# Fitting a nanobody to a DUF2283 protein

A leucine flanked by acidic residues marks the binding site on the target, a bacterial DUF2283 domain-containing protein. The binder is a 125-residue nanobody.

Target: MQITYDREVDALYIRFLKATVTTREVAEGIAVDYAADGRVAGIEILDANKRLKDLEVLRHVVFEETGPDTSTPT

Starting design: QVQLVESGGGSVQAGGSLRLSCAASGNTDSIYAMGWFRQGPGKEREGVASINRGDGIKGYTDSVKGRFTISQDNAKNTIYLQMNSLKPEDTAMYFCAGVKSGKFSLIRTDGIGYWGRGTQVTVSS

The two are predicted to dock like this:
Amino acid sequence: MQITYDREVDALYIRFLKATVTTREVAEGIAVDYAADGRVAGIEILDANKRLKDLEVLRHVVFEETGPDTSTPT
Amino acid sequence: QVQLVESGGGSVQAGGSLRLSCAASGNTDSIYAMGWFRQGPGKEREGVASINRGDGIKGYTDSVKGRFTISQDNAKNTIYLQMNSLKPEDTAMYFCAGVKSGKFSLIRTDGIGYWGRGTQVTVSS
């Protein structure tokens, strides 16, 4: 996974896959790049300082696997 | 200091094909990626396709997927847009564009460092 930030235009790009992509703007200033098989190849976030408040959060990444466990519901 | 010159525009009936070219001259080493925007009558300028000069990664807007193909000849500092299965809604002024660094965004124009003068494409039904 590659994360790039263009300081000149305040644009964040997250690339998961190097591939020919089709770009779709899913919300104002947020686009998703799809590979030919429909997988997400990248995410573009424009005006990143405005949308993400503080880009320093990119220096602290926690990956947790979560989901259903065997806990008794109550 | 960089000049982008488009060619290959014209009129064609729906279902037809056209091939656009964009030749870059001047300080072309400053160009990281090139691509195409278009502006139809009464519409905002929208991204069409892009290609990174170094690794050749391509991007397309959803509306041209499967119909348009971008390509490059870096020895000639030229990109091409092969437009097949043309529709009346593809009618627009097509602009060549270049970025100095970063991703060539198809949804924003403020990152574009270089623009061509445009070439008209008209698709009649």

All structures and binding changes here are computational predictions, not observations. Numbering is sequential along each chain; cited residues up to 51 are the target's, and those from 55 upward are the binder's. Each mutant is built on and compared with the best design so far, initially the starting design.

## CDR3 around target Leu46

Binder Ile107 rests against target Glu25, Ala31 and Leu46. Arg108 touches Leu46, forms a salt bridge with Asp47 and hydrogen-bonds to the Val9 backbone. Is weaker binding expected from p.Ile107Val + p.Arg108Lys?

Result: Yes, weaker binding is predicted. Val107 loses Ala31, Lys108 loses the hydrogen bond, and binder Asp110 sits near the like-charged Asp47. Shorter reach and repulsion may both contribute.

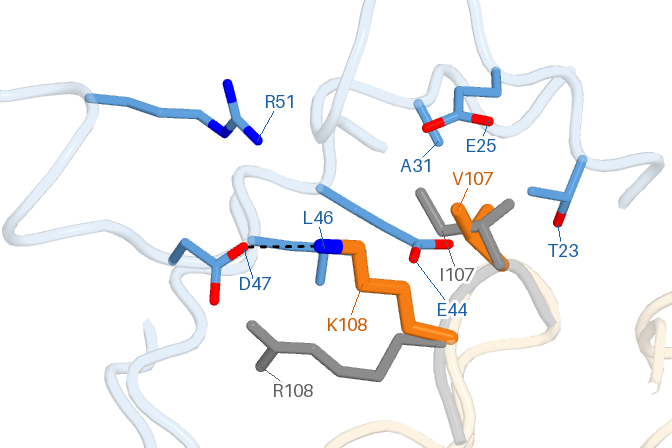
p.Ile107Val + p.Arg108Lys near Leu46 and Asp47, with old side chains gray, new ones orange and target residues blue. Dashes in these pictures mark polar contacts in a single prediction; only those that persist from model to model count as bonds in the text.

Ile107 lies on Leu46, while Gly111 grazes Val9. Does p.Ile107Arg + p.Gly111Val strengthen predicted binding?

Result: No, predicted binding weakens greatly. No reliable complex emerges; arginine may suit the nonpolar Ala31 and Leu46 poorly.

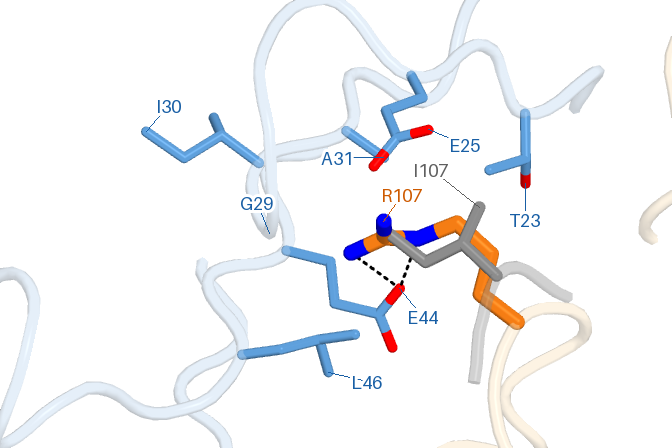
p.Ile107Arg near target Glu25, Ala31 and Leu46.

## CDR2 and CDR3 along the target's strands

Gly59 brushes Val21, and Gly102 brushes Asp6. Is p.Gly59Asp + p.Gly102Leu a gain or a loss?

Result: A large predicted loss. The binder has no dependable placement, perhaps because the added side chains crowd its loops.

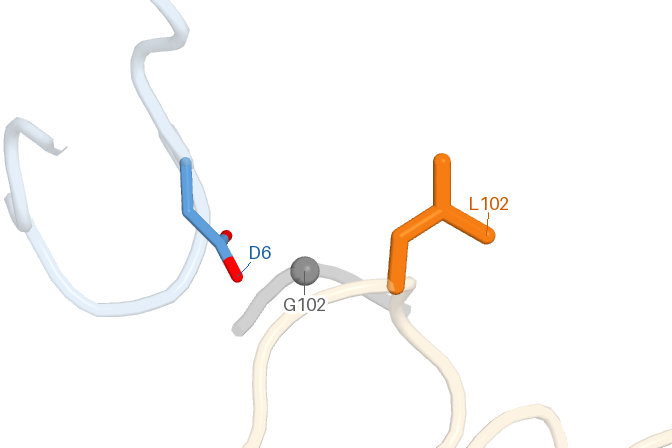
p.Gly102Leu overlaid on the earlier pose, near target Asp6.

Gly59 borders Val21, Lys103 touches Tyr13 and pairs with Asp33, and Arg108 pairs with Asp47. Is the p.Gly59Tyr + p.Lys103Leu + p.Arg108Phe mutant expected to bind less well?

Result: Yes, it is predicted to bind far less well. Its position is uncertain, but removing two positive partners of target acids is a plausible cause.

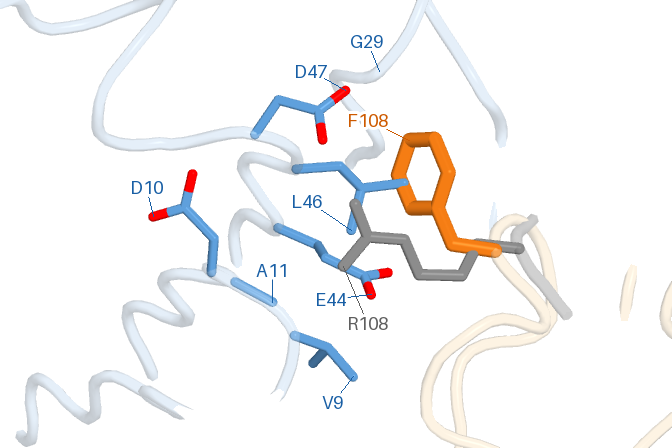
p.Arg108Phe overlaid on the earlier pose, near target Leu46 and Asp47.

Ile57 leans on Lys18, and Lys58 hydrogen-bonds to Val21, backbone to backbone. Would p.Ile57Pro + p.Lys58Gly be expected to weaken binding?

Result: Yes, weaker binding is expected. Pro57 adds Ala19 and Thr20 contacts and Gly58 keeps the backbone bond, but Arg108 loses its Val9 bond and Asp110 nears Asp47. These distant costs may outweigh the added packing.

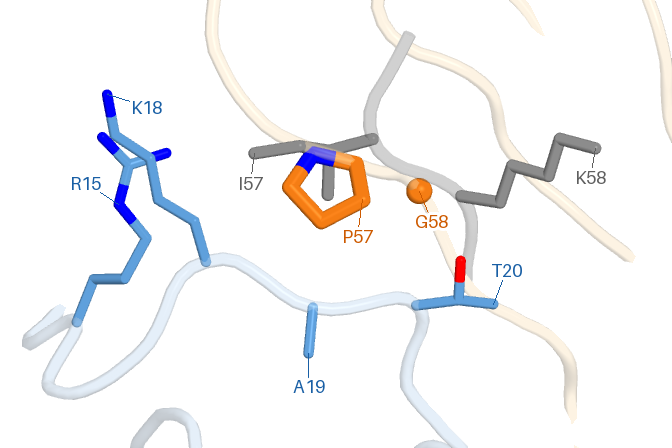
p.Ile57Pro + p.Lys58Gly near target Lys18, Ala19 and Thr20.

Asp55, Ser101 and Leu106 only skim Arg15, Asp6 and Thr23, respectively. Does p.Asp55Ser + p.Ser101Asn + p.Leu106Ala bring stronger modelled binding?

Result: No, modelled binding falls sharply. No trustworthy arrangement is found, and the faint original contacts do not explain why.

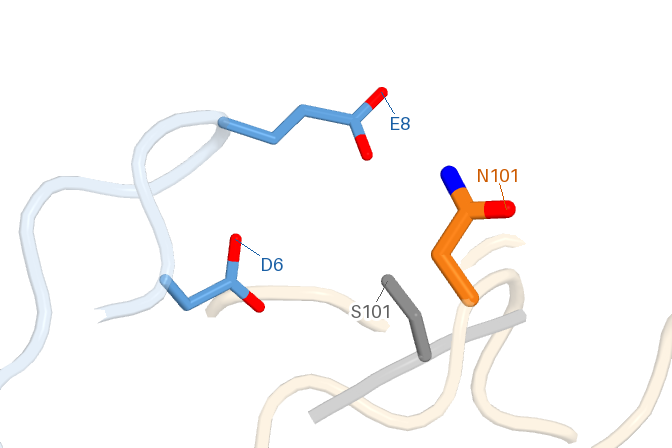
p.Ser101Asn overlaid on the earlier pose, near target Asp6 and Glu8.

Lys58 pairs its backbone with Val21, Gly59 grazes that valine, and Ser105 hydrogen-bonds to Glu44. Is p.Lys58Met + p.Gly59Gln + p.Ser105Tyr a gain or a loss?

Result: A predicted gain, and all three edits carry forward. Met58 contacts Thr20 and adds a backbone hydrogen bond to it, Gln59 meets Val21, and Tyr105 covers Ala11, Glu44 and Leu46. Asp55 gains a salt bridge with Lys18, while Arg108 loses its Val9 bond. Broader packing probably helps, though no single edit can take the credit.

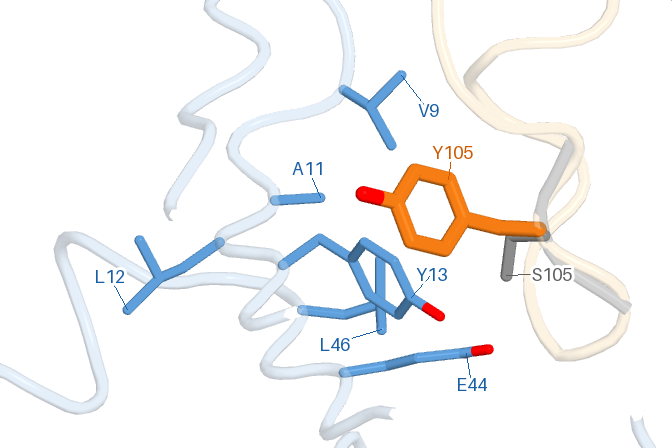
p.Ser105Tyr near target Ala11, Glu44 and Leu46.

## Around target Val21, Asp33 and Glu44

Gln59 meets Val21, Lys103 now pairs with both Asp33 and Glu44, and Tyr105 spans Ala11, Glu44 and Leu46. Is the p.Gln59Tyr + p.Lys103Asn + p.Tyr105Arg mutant predicted to bind less well?

Result: Yes, computed binding is much weaker. Tyr59 reaches Asp33, but Asn103 forms neither salt bridge and Arg105 retains only Ala11. The Asp55 bridge and Met58's bond to Thr20 also disappear. Lost charge pairing and packing likely dominate.

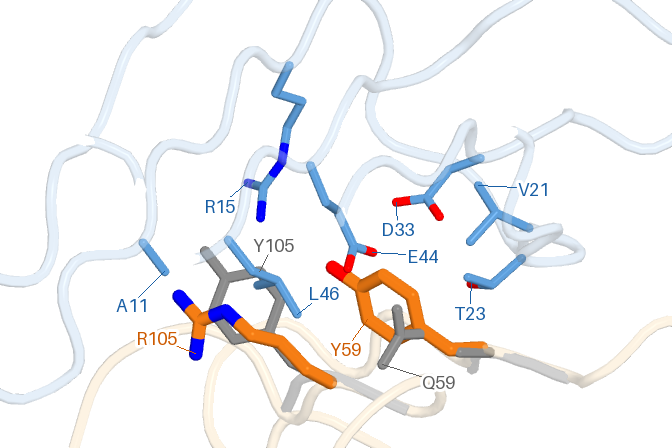
p.Gln59Tyr + p.Tyr105Arg near target Ala11, Val21 and Asp33.

Gln59 on Val21 and Tyr105 on the Leu46 patch both have polar tips. Is weaker binding expected from p.Gln59Leu + p.Tyr105Phe?

Result: Yes, a decline is predicted. Both replacements keep the same packing partners, though Met58's bond to Thr20 goes. The polar tips may matter, but the contacts do not show how.

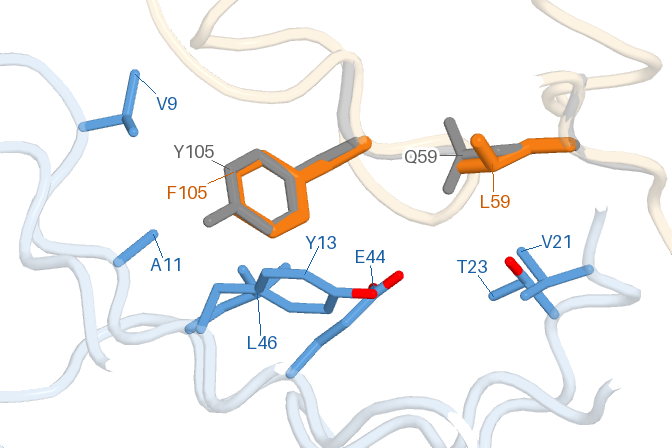
p.Gln59Leu + p.Tyr105Phe near target Val21, Glu44 and Leu46.

Lys103 bridges Asp33 and Glu44, with Tyr105 also against Glu44. Does p.Lys103His + p.Tyr105Ser strengthen predicted binding?

Result: No, predicted binding weakens. His103 still touches Tyr13 and Glu44 but forms no salt bridges, and Ser105 trades ring packing for a Glu44 hydrogen bond. The Asp55 bridge and Met58's Thr20 bond go too. New contacts, Ile107 with Glu44 and Asp110 with Val9, apparently cannot compensate.

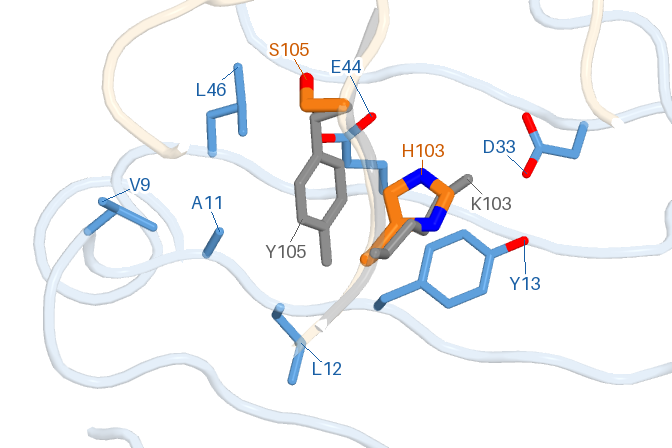
p.Lys103His + p.Tyr105Ser near target Tyr13, Asp33 and Glu44.

## CDR2 beside target Lys18

Asp55 pairs with Lys18, Ile57 leans on it, and Gln59 touches Val21. Is p.Asp55Lys + p.Ile57Gln + p.Gln59Leu a gain or a loss?

Result: A heavy predicted loss. The binder cannot be placed reliably; repulsion between Lys55 and Lys18 is one possible reason.

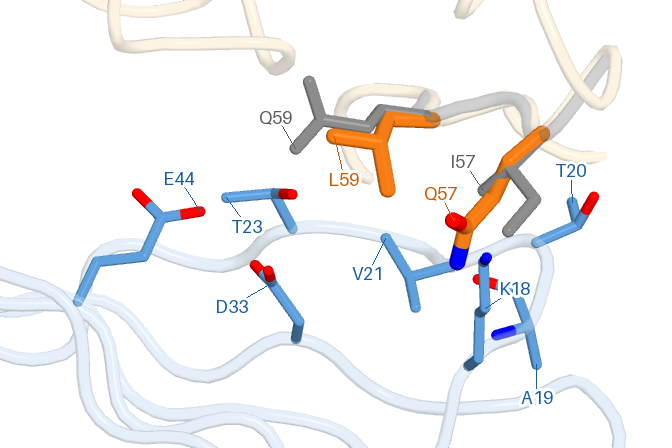
p.Ile57Gln + p.Gln59Leu overlaid on the earlier pose, near target Lys18 and Val21.

Asp55 bridges to Lys18, Met58 holds Thr20 and Val21, and Gln59 also meets Val21. Is the p.Asp55Gln + p.Met58Leu + p.Gln59Ile mutant expected to bind less well?

Result: Yes, it is predicted to bind less well. All three replacements touch the same partners, but the salt bridge and Thr20 hydrogen bond vanish, suggesting that packing alone does not replace them.

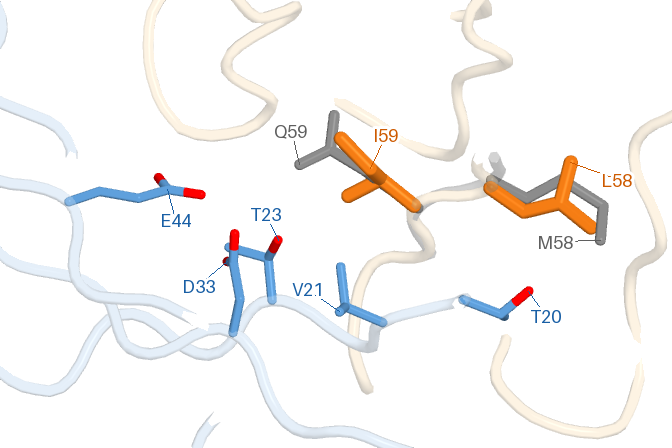
p.Met58Leu + p.Gln59Ile near target Thr20 and Val21.

## The Leu46 patch and the target's loops

Lys103 engages Tyr13, Asp33 and Glu44, while Ile107 now touches Glu25, Gly29 and Leu46. Would p.Lys103Gly + p.Ile107Thr be expected to weaken binding?

Result: Yes, far weaker binding is expected. Gly103 makes only a backbone hydrogen bond to Asp6, and Thr107 scarcely reaches the target. Gln59 gains Thr23, but Tyr105 leaves Glu44 and Met58 loses its Thr20 bond. Losing salt bridges and nonpolar packing together probably explains the drop.

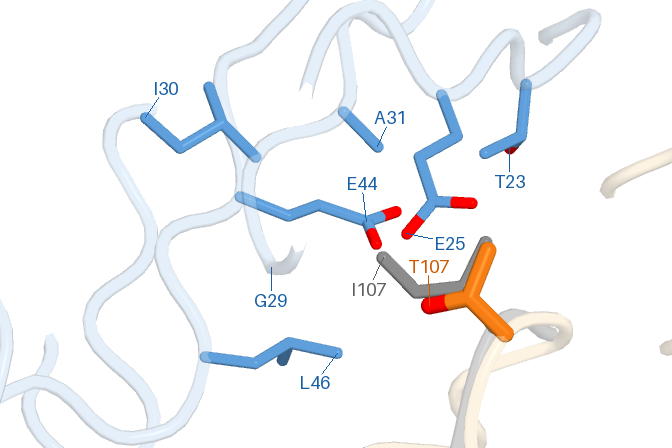
p.Ile107Thr near target Glu25, Gly29 and Leu46.

Asp55 pairs with Lys18, and Ile107 rests on Leu46. Does p.Asp55Ser + p.Ile107Asn bring stronger computed binding?

Result: No, computed binding weakens greatly. Ser55 has no stable contact, and Asn107 merely brushes Glu25, Ala31 and Leu46. Each loop seems to lose a foothold.

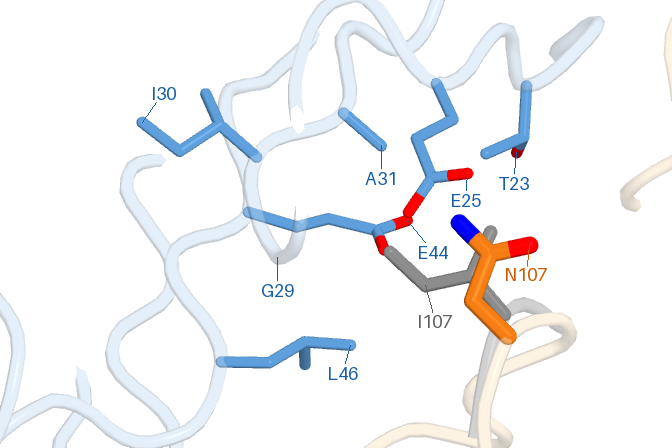
p.Ile107Asn near target Glu25, Ala31 and Leu46.

Ile57 touches Lys18, Arg108 engages Leu46 and Asp47, and Asp110 grazes Val9. Is p.Ile57Val + p.Arg108Gln + p.Asp110Pro a gain or a loss?

Result: A large predicted loss, with no convincing complex. Neutral glutamine cannot form the Asp47 salt bridge, and proline may distort CDR3; either could contribute.

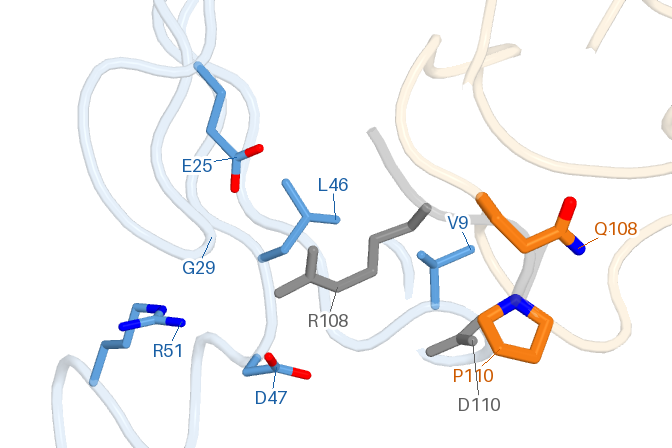
p.Arg108Gln + p.Asp110Pro overlaid on the earlier pose, near target Val9 and Asp47.

Ile57 leans on Lys18, Tyr105 covers Ala11, Glu44 and Leu46, and Asp110 skims Val9. Is the p.Ile57Thr + p.Tyr105Gln + p.Asp110Gly mutant predicted to bind less well?

Result: Yes, modelled binding is weaker. Thr57 and Gly110 make only glancing contacts, Gln105 keeps just Leu46, and Met58 loses its Thr20 bond. Reduced packing is the likely cost.

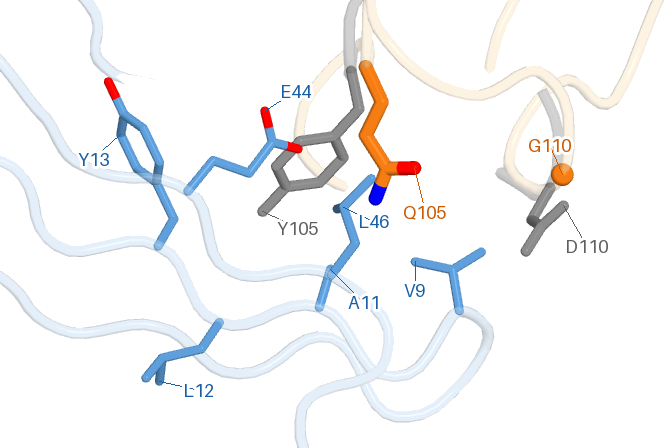
p.Tyr105Gln + p.Asp110Gly near target Val9, Ala11 and Leu46.

Ile107 contacts Glu25, Gly29 and Leu46, while Asp110 brushes Val9. Is weaker binding expected from p.Ile107Leu + p.Asp110Met?

Result: No, better binding is predicted, and both edits carry forward. Leu107 keeps Glu25 and Leu46, Met110 settles against Glu8 and Val9, and Arg108 gains packing with Val9. Replacing an acid with a nonpolar chain beside an acidic surface plausibly helps, though neither edit is tested alone.

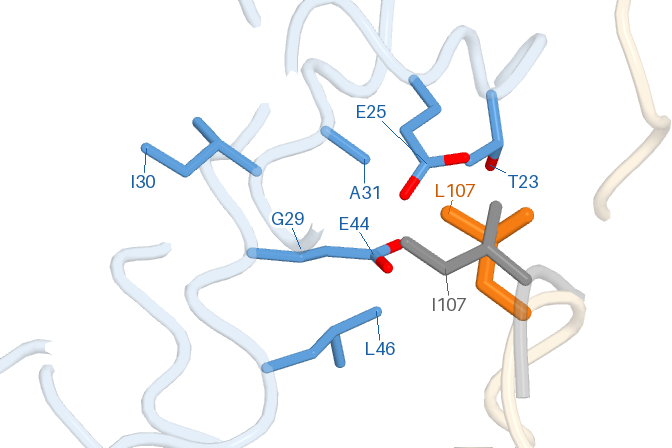
p.Ile107Leu near target Glu25 and Leu46.

## The whole interface

The overall best design carries p.Lys58Met + p.Gly59Gln + p.Ser105Tyr + p.Ile107Leu + p.Asp110Met. It is predicted to bind far better than the starting design, with a confidently modelled interface.

Final design: QVQLVESGGGSVQAGGSLRLSCAASGNTDSIYAMGWFRQGPGKEREGVASINRGDGIMQYTDSVKGRFTISQDNAKNTIYLQMNSLKPEDTAMYFCAGVKSGKFYLLRTMGIGYWGRGTQVTVSS

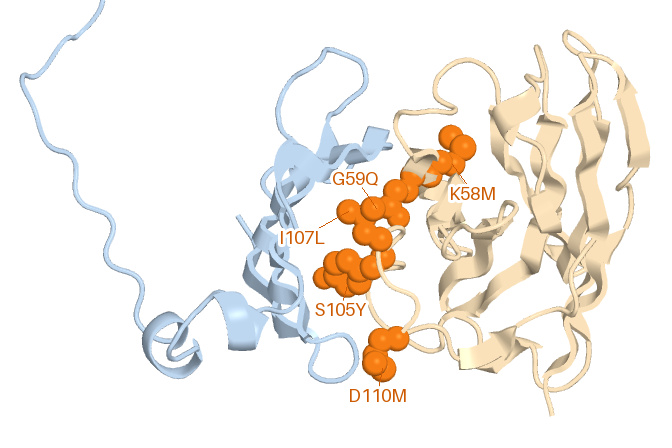
The final complex, with the target pale blue, the binder pale orange and side chains changed from the start as orange spheres.

Every mutant combines edits, so preferences at single positions remain inferences. Along target Val21 to Thr23, the predictions favor backbone pairing through binder Met58 and framework Tyr60 and Asp62, with Gln59 packing alongside. Near target Lys18, they favor an acid at 55 and isoleucine at 57.

In CDR3, they favor tyrosine at 105 and leucine or isoleucine at 107 around target Leu46, plus methionine at 110 against Glu8 and Val9. Long positive side chains complete the fit: Lys103 for Asp33 and Glu44, and Arg108 for Asp47. The predictions argue against removing those charges, placing a positive charge at 55, shrinking 105, or making 107 smaller or polar.